The target was an Imm41 family immunity protein from Gammaproteobacteria.

Target sequence: MKLYEIERYSATHPDWEGSFSERLYEHNEWNIDAFWKLHKELADLAIWLKTYDEVDKQLFGKLLGIQKSVWMMVASHFNKNDTVLINGVTDEELQEFIERFDMVFLAISTGNILPESSFDLVNPLIKNNQD

Starting antibody Fv, numbered sequentially along each chain: VH: QVQLQESGPGLVAPSQSLSITCTVSGFSLTRYIVNWVRQPPGKGLEWLGMIWHDGSTRYNSALKSRLSISKDNSKSQVFLKMNSLHTDDTARYYCARGGGIGRFYWGQGTTVTVSS VL: DIVLTQSPASLSASVGETVTITCRASGNINNLLAWYQQKQGKSPQLLVYYANKLKDGVPSRFSGSGSGTQYSLKINSLQPDDFGSYYCQHAYDLPTFGGGTKLEIK

Computed backbone of the complex, before any changes:
């Protein structure tokens, strides 16, 4: 399975420019398109890992790093004593994107993958698999 | 702020068709699912169907043959059509957007009475 | 389709009491359960989502709990404004609603 968006999250990656991480940390921007690309890959990873009881240690470290990174920026955004403000989305939208973000990490860890119809804010890169 | 408002005919005769318009603001129909729900007088809530960001639809299986949901993204409008009306279709009709996982933001609803 | 069985259908209680309303799902809904309050002539208003998360602005005397197929809404220190109808709703794939609970203040 290719992990391009997960790997380019790191600032040392040659394709870091344009990644969700670069937009978030260098520009204080919640870039919706970059988020959905990362989210799609995380969702695909959840499907891939569903049949395994183990995860590669290096991959696990990257996943923890991404989760910590995003939550640190979100926590700073809502902290009135901090100078960080996330742009590109409203606070209501940000809470909905964070919900999608958290749920995909839960799917990775538990294998419990919810139907896309259970989310009102849909990832347009995830195929709608209706009847 | 997220708002949804329904506009419908009020009174409709049996065997005719119902058309209701949901006008939305504060969000884009290109990113969100919109649902239709109805509530007959003194009864509970009944989900009718949904329309996805890409225009695809799902319907309550018991009503599917009579329902059509469509939208116009540029006008921020969602449309419900129900054919072959029955007096049992008398209800308050709501459009609703999900407000995150497992929840709805509701319109005010519009009452439709099906009567001769 | 997943059926929600909500109980009780009606409930009378005094101001200051604690009440519990239950919602049972016919299959696992993975905590995708919301609770709504509906006043006469008004649209449903969200109280709790994802089984136990309070909507912003809802008083902390409301709480949701449960998992799998069994869920509850608890209202501590019942206030006069809390009377009305309550509905559970799930969103696992296609949403459905519980039959409702009418809460009346004695």
């Amino acid at each position: 399975m290719k992990l391009y968006e997960i790997e380019r999250y790191s600032a040392t990656h040659p394709d870091w420019e344009g990644s969700f991480s670069e937009r978030l940390y260098e520009h204080n921007e919640w870039n919706i398109d970059a988020f959905w690309k990362l989210h799609k890959e995380l969702a695909d990873l959840a499907i891939w890992l569903k049949t395994y009881d183990e995860v590669d240690k290096q991959l696990f470290g990257k996943l923890l790093g991404i989760q910590k990174s995003v939550w640190m920026m979100v926590a700073s955004h809502f902290n009135k004593n901090d100078t960080v403000l996330i742009n590109g989305v409203t606070d209501e939208e940000l809470q909905e994107f964070i919900e999608r973000f958290d749920m995909v990490f839960l799917a990775i860890s538990t294998g419990n993958i919810l139907p896309e119809s259970s989310f009102d804010l849909v990832n347009p890169l995830i195929k709608n698999n209706q009847d | 702020q997220v708002q949804l408002q329904e506009s419908g005919p009020g009174l409709v005769a049996p065997s005719q068709s119902l058309s209701i318009t949901c006008t939305v603001s504060g969000f884009s129909l290109t990113r969100y699912i919109v649902n239709w729900v109805r509530q007959p007088p003194g009864k509970g809530l009944e989900w009718l169907g949904m329309i996805w960001h890409d225009g695809s639809t799902r319907y309550n299986s018991a009503l599917k043959s009579r329902l059509s949901i469509s939208k116009d993204n540029s006008k921020s409008q969602v449309f419900l059509k129900m054919n072959s009306l029955h007096t049992d279709d008398t209800a308050r009709y709501y459009c609703a957007r999900g407000g995150g996982i497992g929840r709805f933001y509701w319109g005010q609803g519009t009452t439709v009475t099906v009567s001769s | 389709d997943i059926v929600l069985t909500q109980s009780p259908a009606s409930l009378s209680a005094s101001v200051g009491e604690t009440v519990t309303i239950t919602c049972r799902a016919s299959g696992n809904i993975n905590n995708l359960l919301a609770w709504y309050q509906q006043k006469q002539g008004k649209s449903p208003q969200l109280l709790v989502y994802y089984a136990n998360k309070l909507k912003d602005g809802v008083p902390s005397r409301f709480s949701g709990s449960g998992s799998g197929t069994q869920y509850s809404l608890k209202i501590n220190s019942l206030q006069p404004d809390d009377f009305g109808s309550y509905y559970c709703q799930h969103a696992y794939d296609l949403p459905t609603f519980g039959g409702g609970t009418k809460l009346e203040i004695k």

Nothing was measured in the lab; all structures were computed, and each effect was judged from the predicted interface.

The first mutant, VH R31→K (CDR-H1) with VH R103→D (CDR-H3), was far less likely to bind, by the model. The arginines had formed salt bridges with target E93 and E99, respectively, and the mutant had no reliable pose. Lysine keeps the charge, so aspartate facing a glutamate is the likelier culprit, though neither substitution was tested alone.

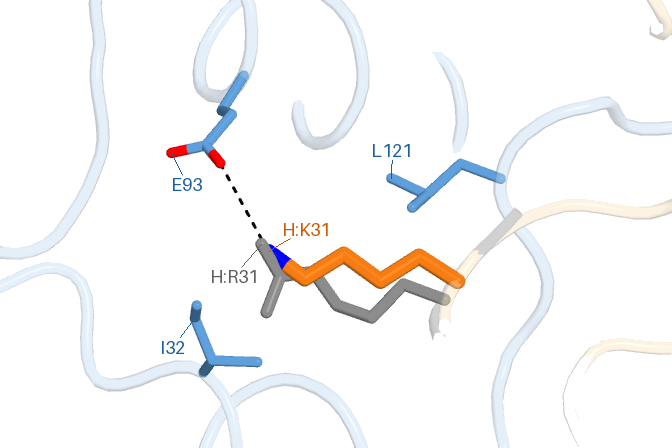
VH R31→K near target I32, E93 and L121, with the old side chain gray, the new one orange and target residues blue. Dashes in these pictures mark polar contacts in a single prediction; the description keeps to bonds found in a majority of the models.

With VH Y105→W (CDR-H3) and VL Y50→L (CDR-L2), the modelled interface deteriorated. Tryptophan lacks the hydroxyl of VH Y105 and lost the hydrogen bond to target E92, while the shorter leucine gave up the packing of VL Y50 against target M103. A new salt bridge from VH K64 to target D131 evidently did not compensate.

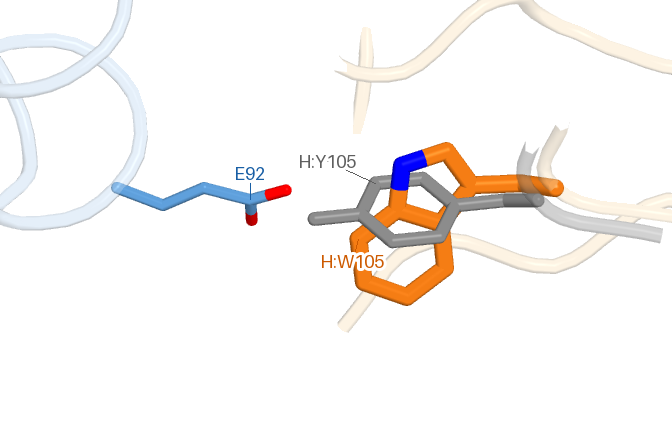
VH Y105→W beside target E92.

Pairing VH R97→N (CDR-H3) with VL A91→V (CDR-L3) was predicted to be advantageous. VH 97 traded a salt bridge with target E96 for a glancing contact with D120, VL 91 kept its backbone hydrogen bond to target S118, and VH R31 picked up packing against target I32. These contacts do not readily explain the gain. This mutant became the incumbent.

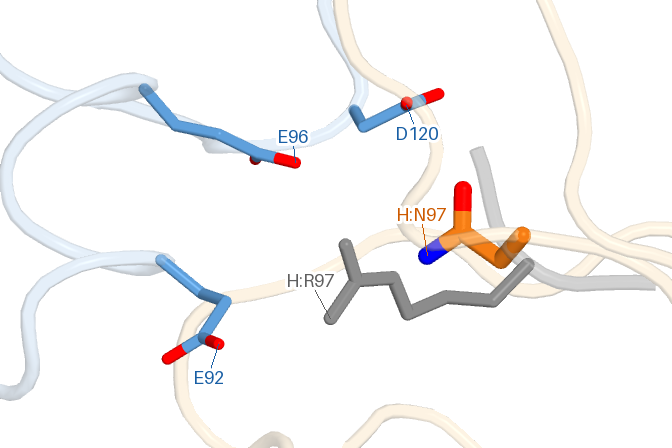
VH R97→N with target E92, E96 and D120.

VH G98→D plus VH G100→A, both in CDR-H3, was predicted to be severely damaging. The backbone hydrogen bond from VH 100 shifted from target D120 to S118, and CDR-H1 lost packing against target I32, S117 and L121. The aspartate put negative charge near target D120, and replacing glycines may also have restricted the loop's shape.

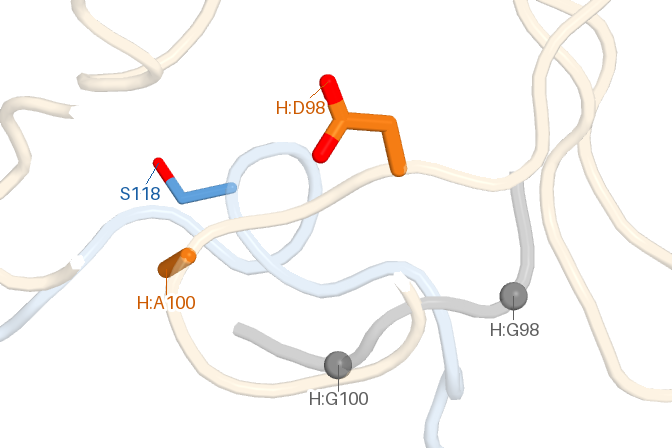
VH G98→D and G100→A with target S118, the old binder laid onto the new pose.

The reversion VH N97→R alone left the Fv less likely to bind, by the model. The salt bridge with target E96 returned, but VH R31 came away from target I32. This isolated the preference for asparagine over arginine, perhaps because the smaller side chain lets the neighboring loops settle better.

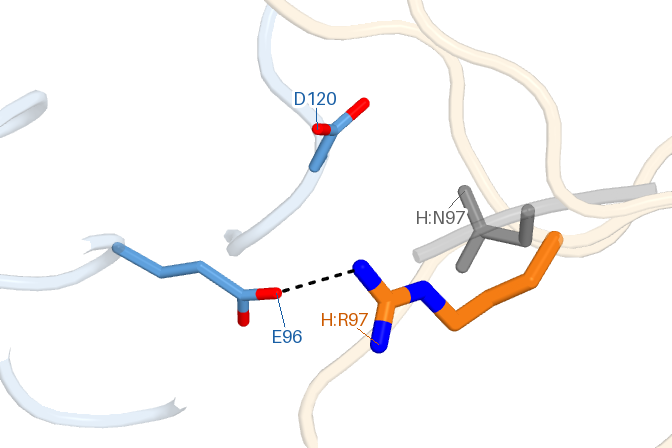
VH N97→R with target E96 and D120.

The modelled interface deteriorated sharply with VH D54→E (CDR-H2) and VH N97→V, leaving no dependable pose. VH D54 had made no consistent contact and VH N97 had only brushed target D120, so lost contacts explain little. A branched, nonpolar valine may sit poorly at the base of CDR-H3, but the glutamate could also be responsible.

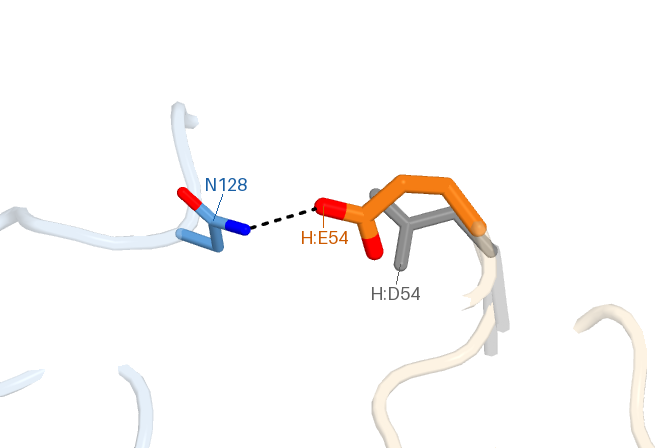
VH D54→E near target N128.

VH Y32→R (CDR-H1) together with VL D93→H (CDR-L3) was predicted to be damaging. The tyrosine had packed against target E96, D120 and L121; arginine formed salt bridges with both acids, but VH G100 lost its backbone bond to D120. Histidine packed against target P115 and Q130, yet kept only a backbone bond to S117 from the aspartate's hydrogen bonds with S117 and S118. The new charge pairs may not have repaid the disrupted network.

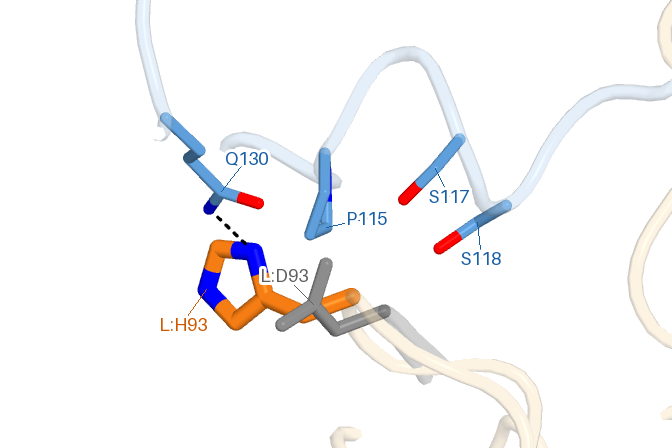
VL D93→H with target P115, S117, S118 and Q130.

A mutant combining VH R58→Y (CDR-H2) with VH N97→R was less likely to bind, by the model. Tyrosine stayed against target Q130 and hydrogen-bonded to N128, but surrendered the salt bridge with D131. VH R97 paired with target E96 and D120. Since that reversion was unfavorable alone, the tyrosine's own effect remained unclear.

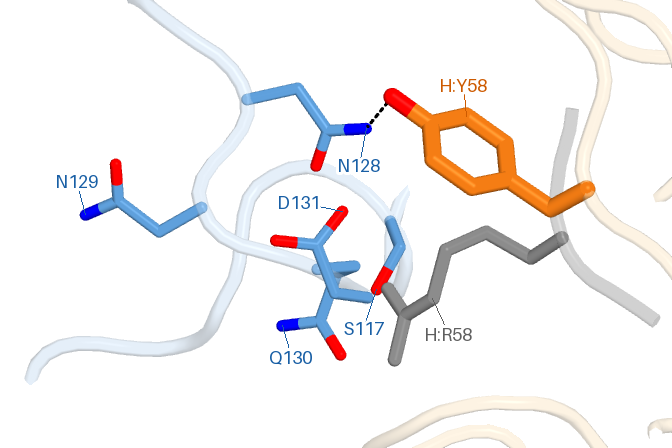
VH R58→Y with target S117, N128, N129, Q130 and D131.

For VH Y32→F and VH G99→D (CDR-H3), the prediction was heavy damage, with no trustworthy pose. Both original residues lay by target E96 and D120. Phenylalanine removes only a hydroxyl, whereas aspartate adds bulk and negative charge beside two carboxylates, making it the more plausible cause.

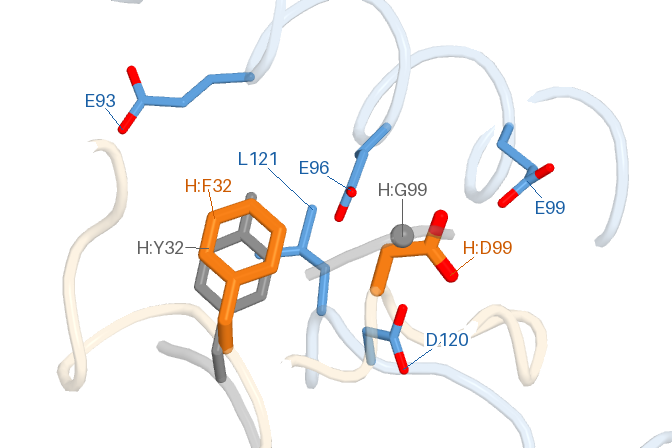
VH Y32→F and G99→D laid onto the incumbent's pose, with target E93, E96, E99, D120 and L121.

With VH W52→F and VH T57→H, both in CDR-H2, the modelled interface improved. The smaller ring kept target S117 and N128 but released E116 and V122, and VH M50 came to rest against S117. VH 57, previously just grazing target D131, now formed a backbone-to-backbone hydrogen bond with it. Better anchoring of the target's C-terminal tail may explain the gain, although the substitutions were not separated. Both were carried forward.

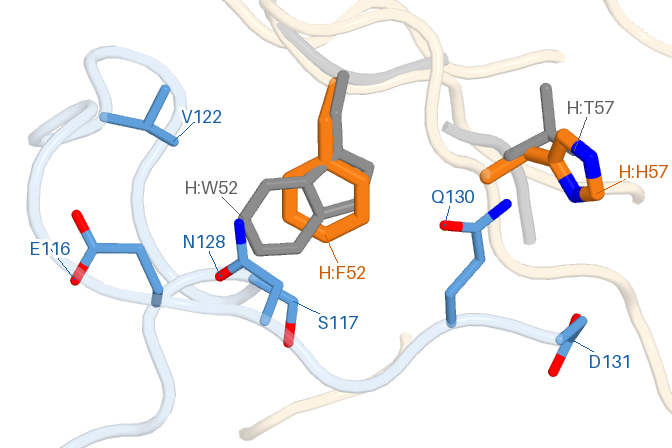
VH W52→F and T57→H with target E116, S117, V122, N128, Q130 and D131.

VH I33→R (CDR-H1) alongside VH I101→H (CDR-H3) made binding far less likely, by the model, and no convincing pose emerged. VH I33 had packed against target S117 and V122 while its backbone bonded to D120; VH I101 had nestled against target E99, M103 and F119. These partly nonpolar sites probably suit compact hydrocarbon side chains better than polar ones.

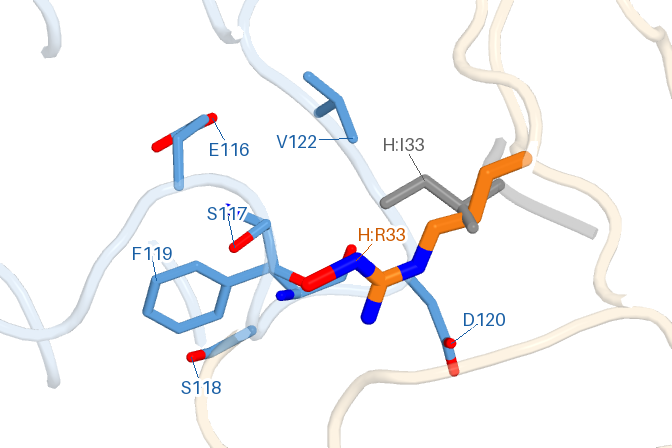
VH I33→R with target E116 through D120 and V122.

Introducing VH R31→S and VH Y32→N was predicted to be strongly damaging, and the complex could not be placed reliably. The original pair had supplied a salt bridge with target E93, a hydrogen bond to E96 and packing against L121. Two short, neutral side chains presumably could not provide that reach or surface.

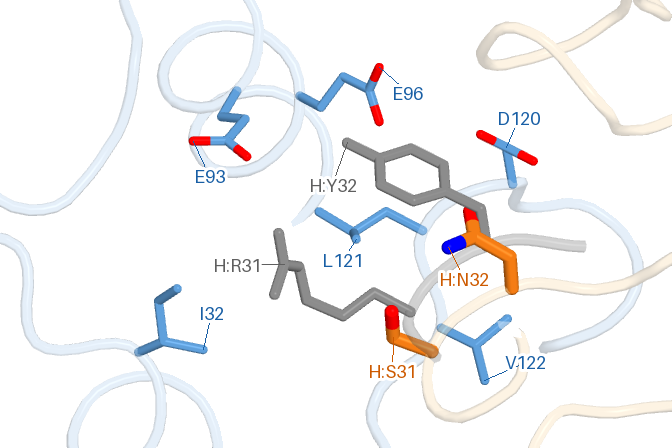
VH R31→S and Y32→N with target I32, E93, E96, D120, L121 and V122.

The single substitution VL P95→V (CDR-L3) made the Fv more likely to bind, by the model. Neither residue consistently touched the target. Elsewhere, VL Y50 regained packing against target M103 and VH M50 left S117. The benefit was probably indirect, perhaps from freeing a backbone that proline had constrained. This became the new incumbent.

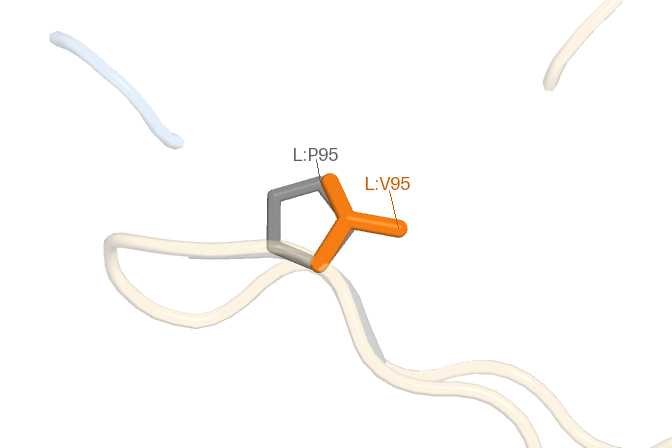
VL P95→V, with no target residue close enough to draw.

On adding VH R31→L and VH Y32→K, the modelled interface deteriorated. Leucine preserved the packing against target L121 and the backbone bond to V122, but could not form the salt bridge with E93. Lysine paired with target E96 and D120, while VH N97 lost its packing against D120 and VL Y92 against target L114. As with arginine, extra salt bridges at VH 32 came without an overall gain.

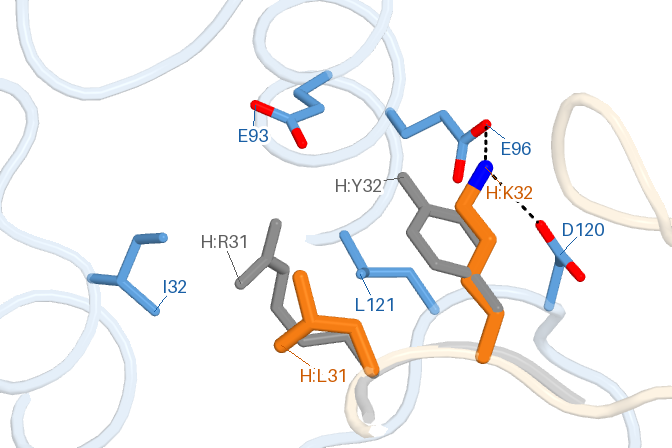
VH R31→L and Y32→K with target I32, E93, E96, D120 and L121.

The best design therefore carried VH W52→F, T57→H and R97→N with VL A91→V and P95→V. It had a confidently modelled interface and was far more likely to bind than the starting Fv, by the model.

Final sequence: VH: QVQLQESGPGLVAPSQSLSITCTVSGFSLTRYIVNWVRQPPGKGLEWLGMIFHDGSHRYNSALKSRLSISKDNSKSQVFLKMNSLHTDDTARYYCANGGGIGRFYWGQGTTVTVSS VL: DIVLTQSPASLSASVGETVTITCRASGNINNLLAWYQQKQGKSPQLLVYYANKLKDGVPSRFSGSGSGTQYSLKINSLQPDDFGSYYCQHVYDLVTFGGGTKLEIK

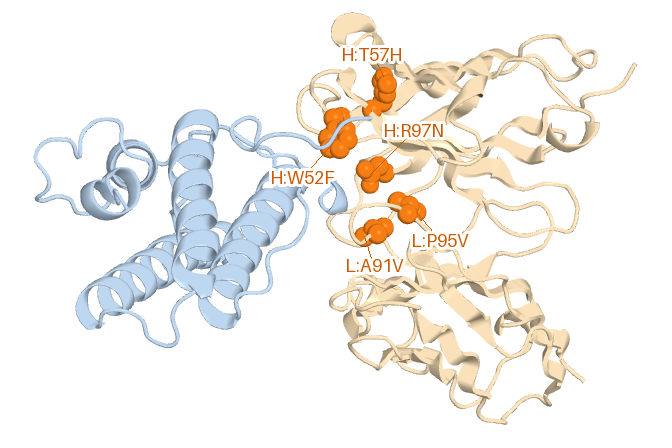
The final complex, target pale blue and binder pale orange, with side chains that differ from the start as orange spheres.

The predictions favor a binder that meets the target's acidic helical face selectively: arginines at VH 31 and 103 for E93 and E99, tyrosine at VH 32 over E96, D120 and L121, and glycines at VH 98 to 100 offering backbone hydrogen bonds to D120. They favor nonpolar packing from VH I33 and I101 against target V122 and F119, VL L32 and Y92 around target L114 and P115, and VL Y50 against target M103. VL D93 supplies hydrogen bonds to target S117 and S118, while VH F52, H57 and R58 hold the tail from N128 to D131.

Most of these preferences rest on paired substitutions; only asparagine over arginine at VH 97 and valine over proline at VL 95 were isolated. The predictions argue against aspartates in CDR-H3 near the target's acids, polar replacements for the two isoleucines, and adding positive charge at VH 32 or 97 merely to gain a salt bridge.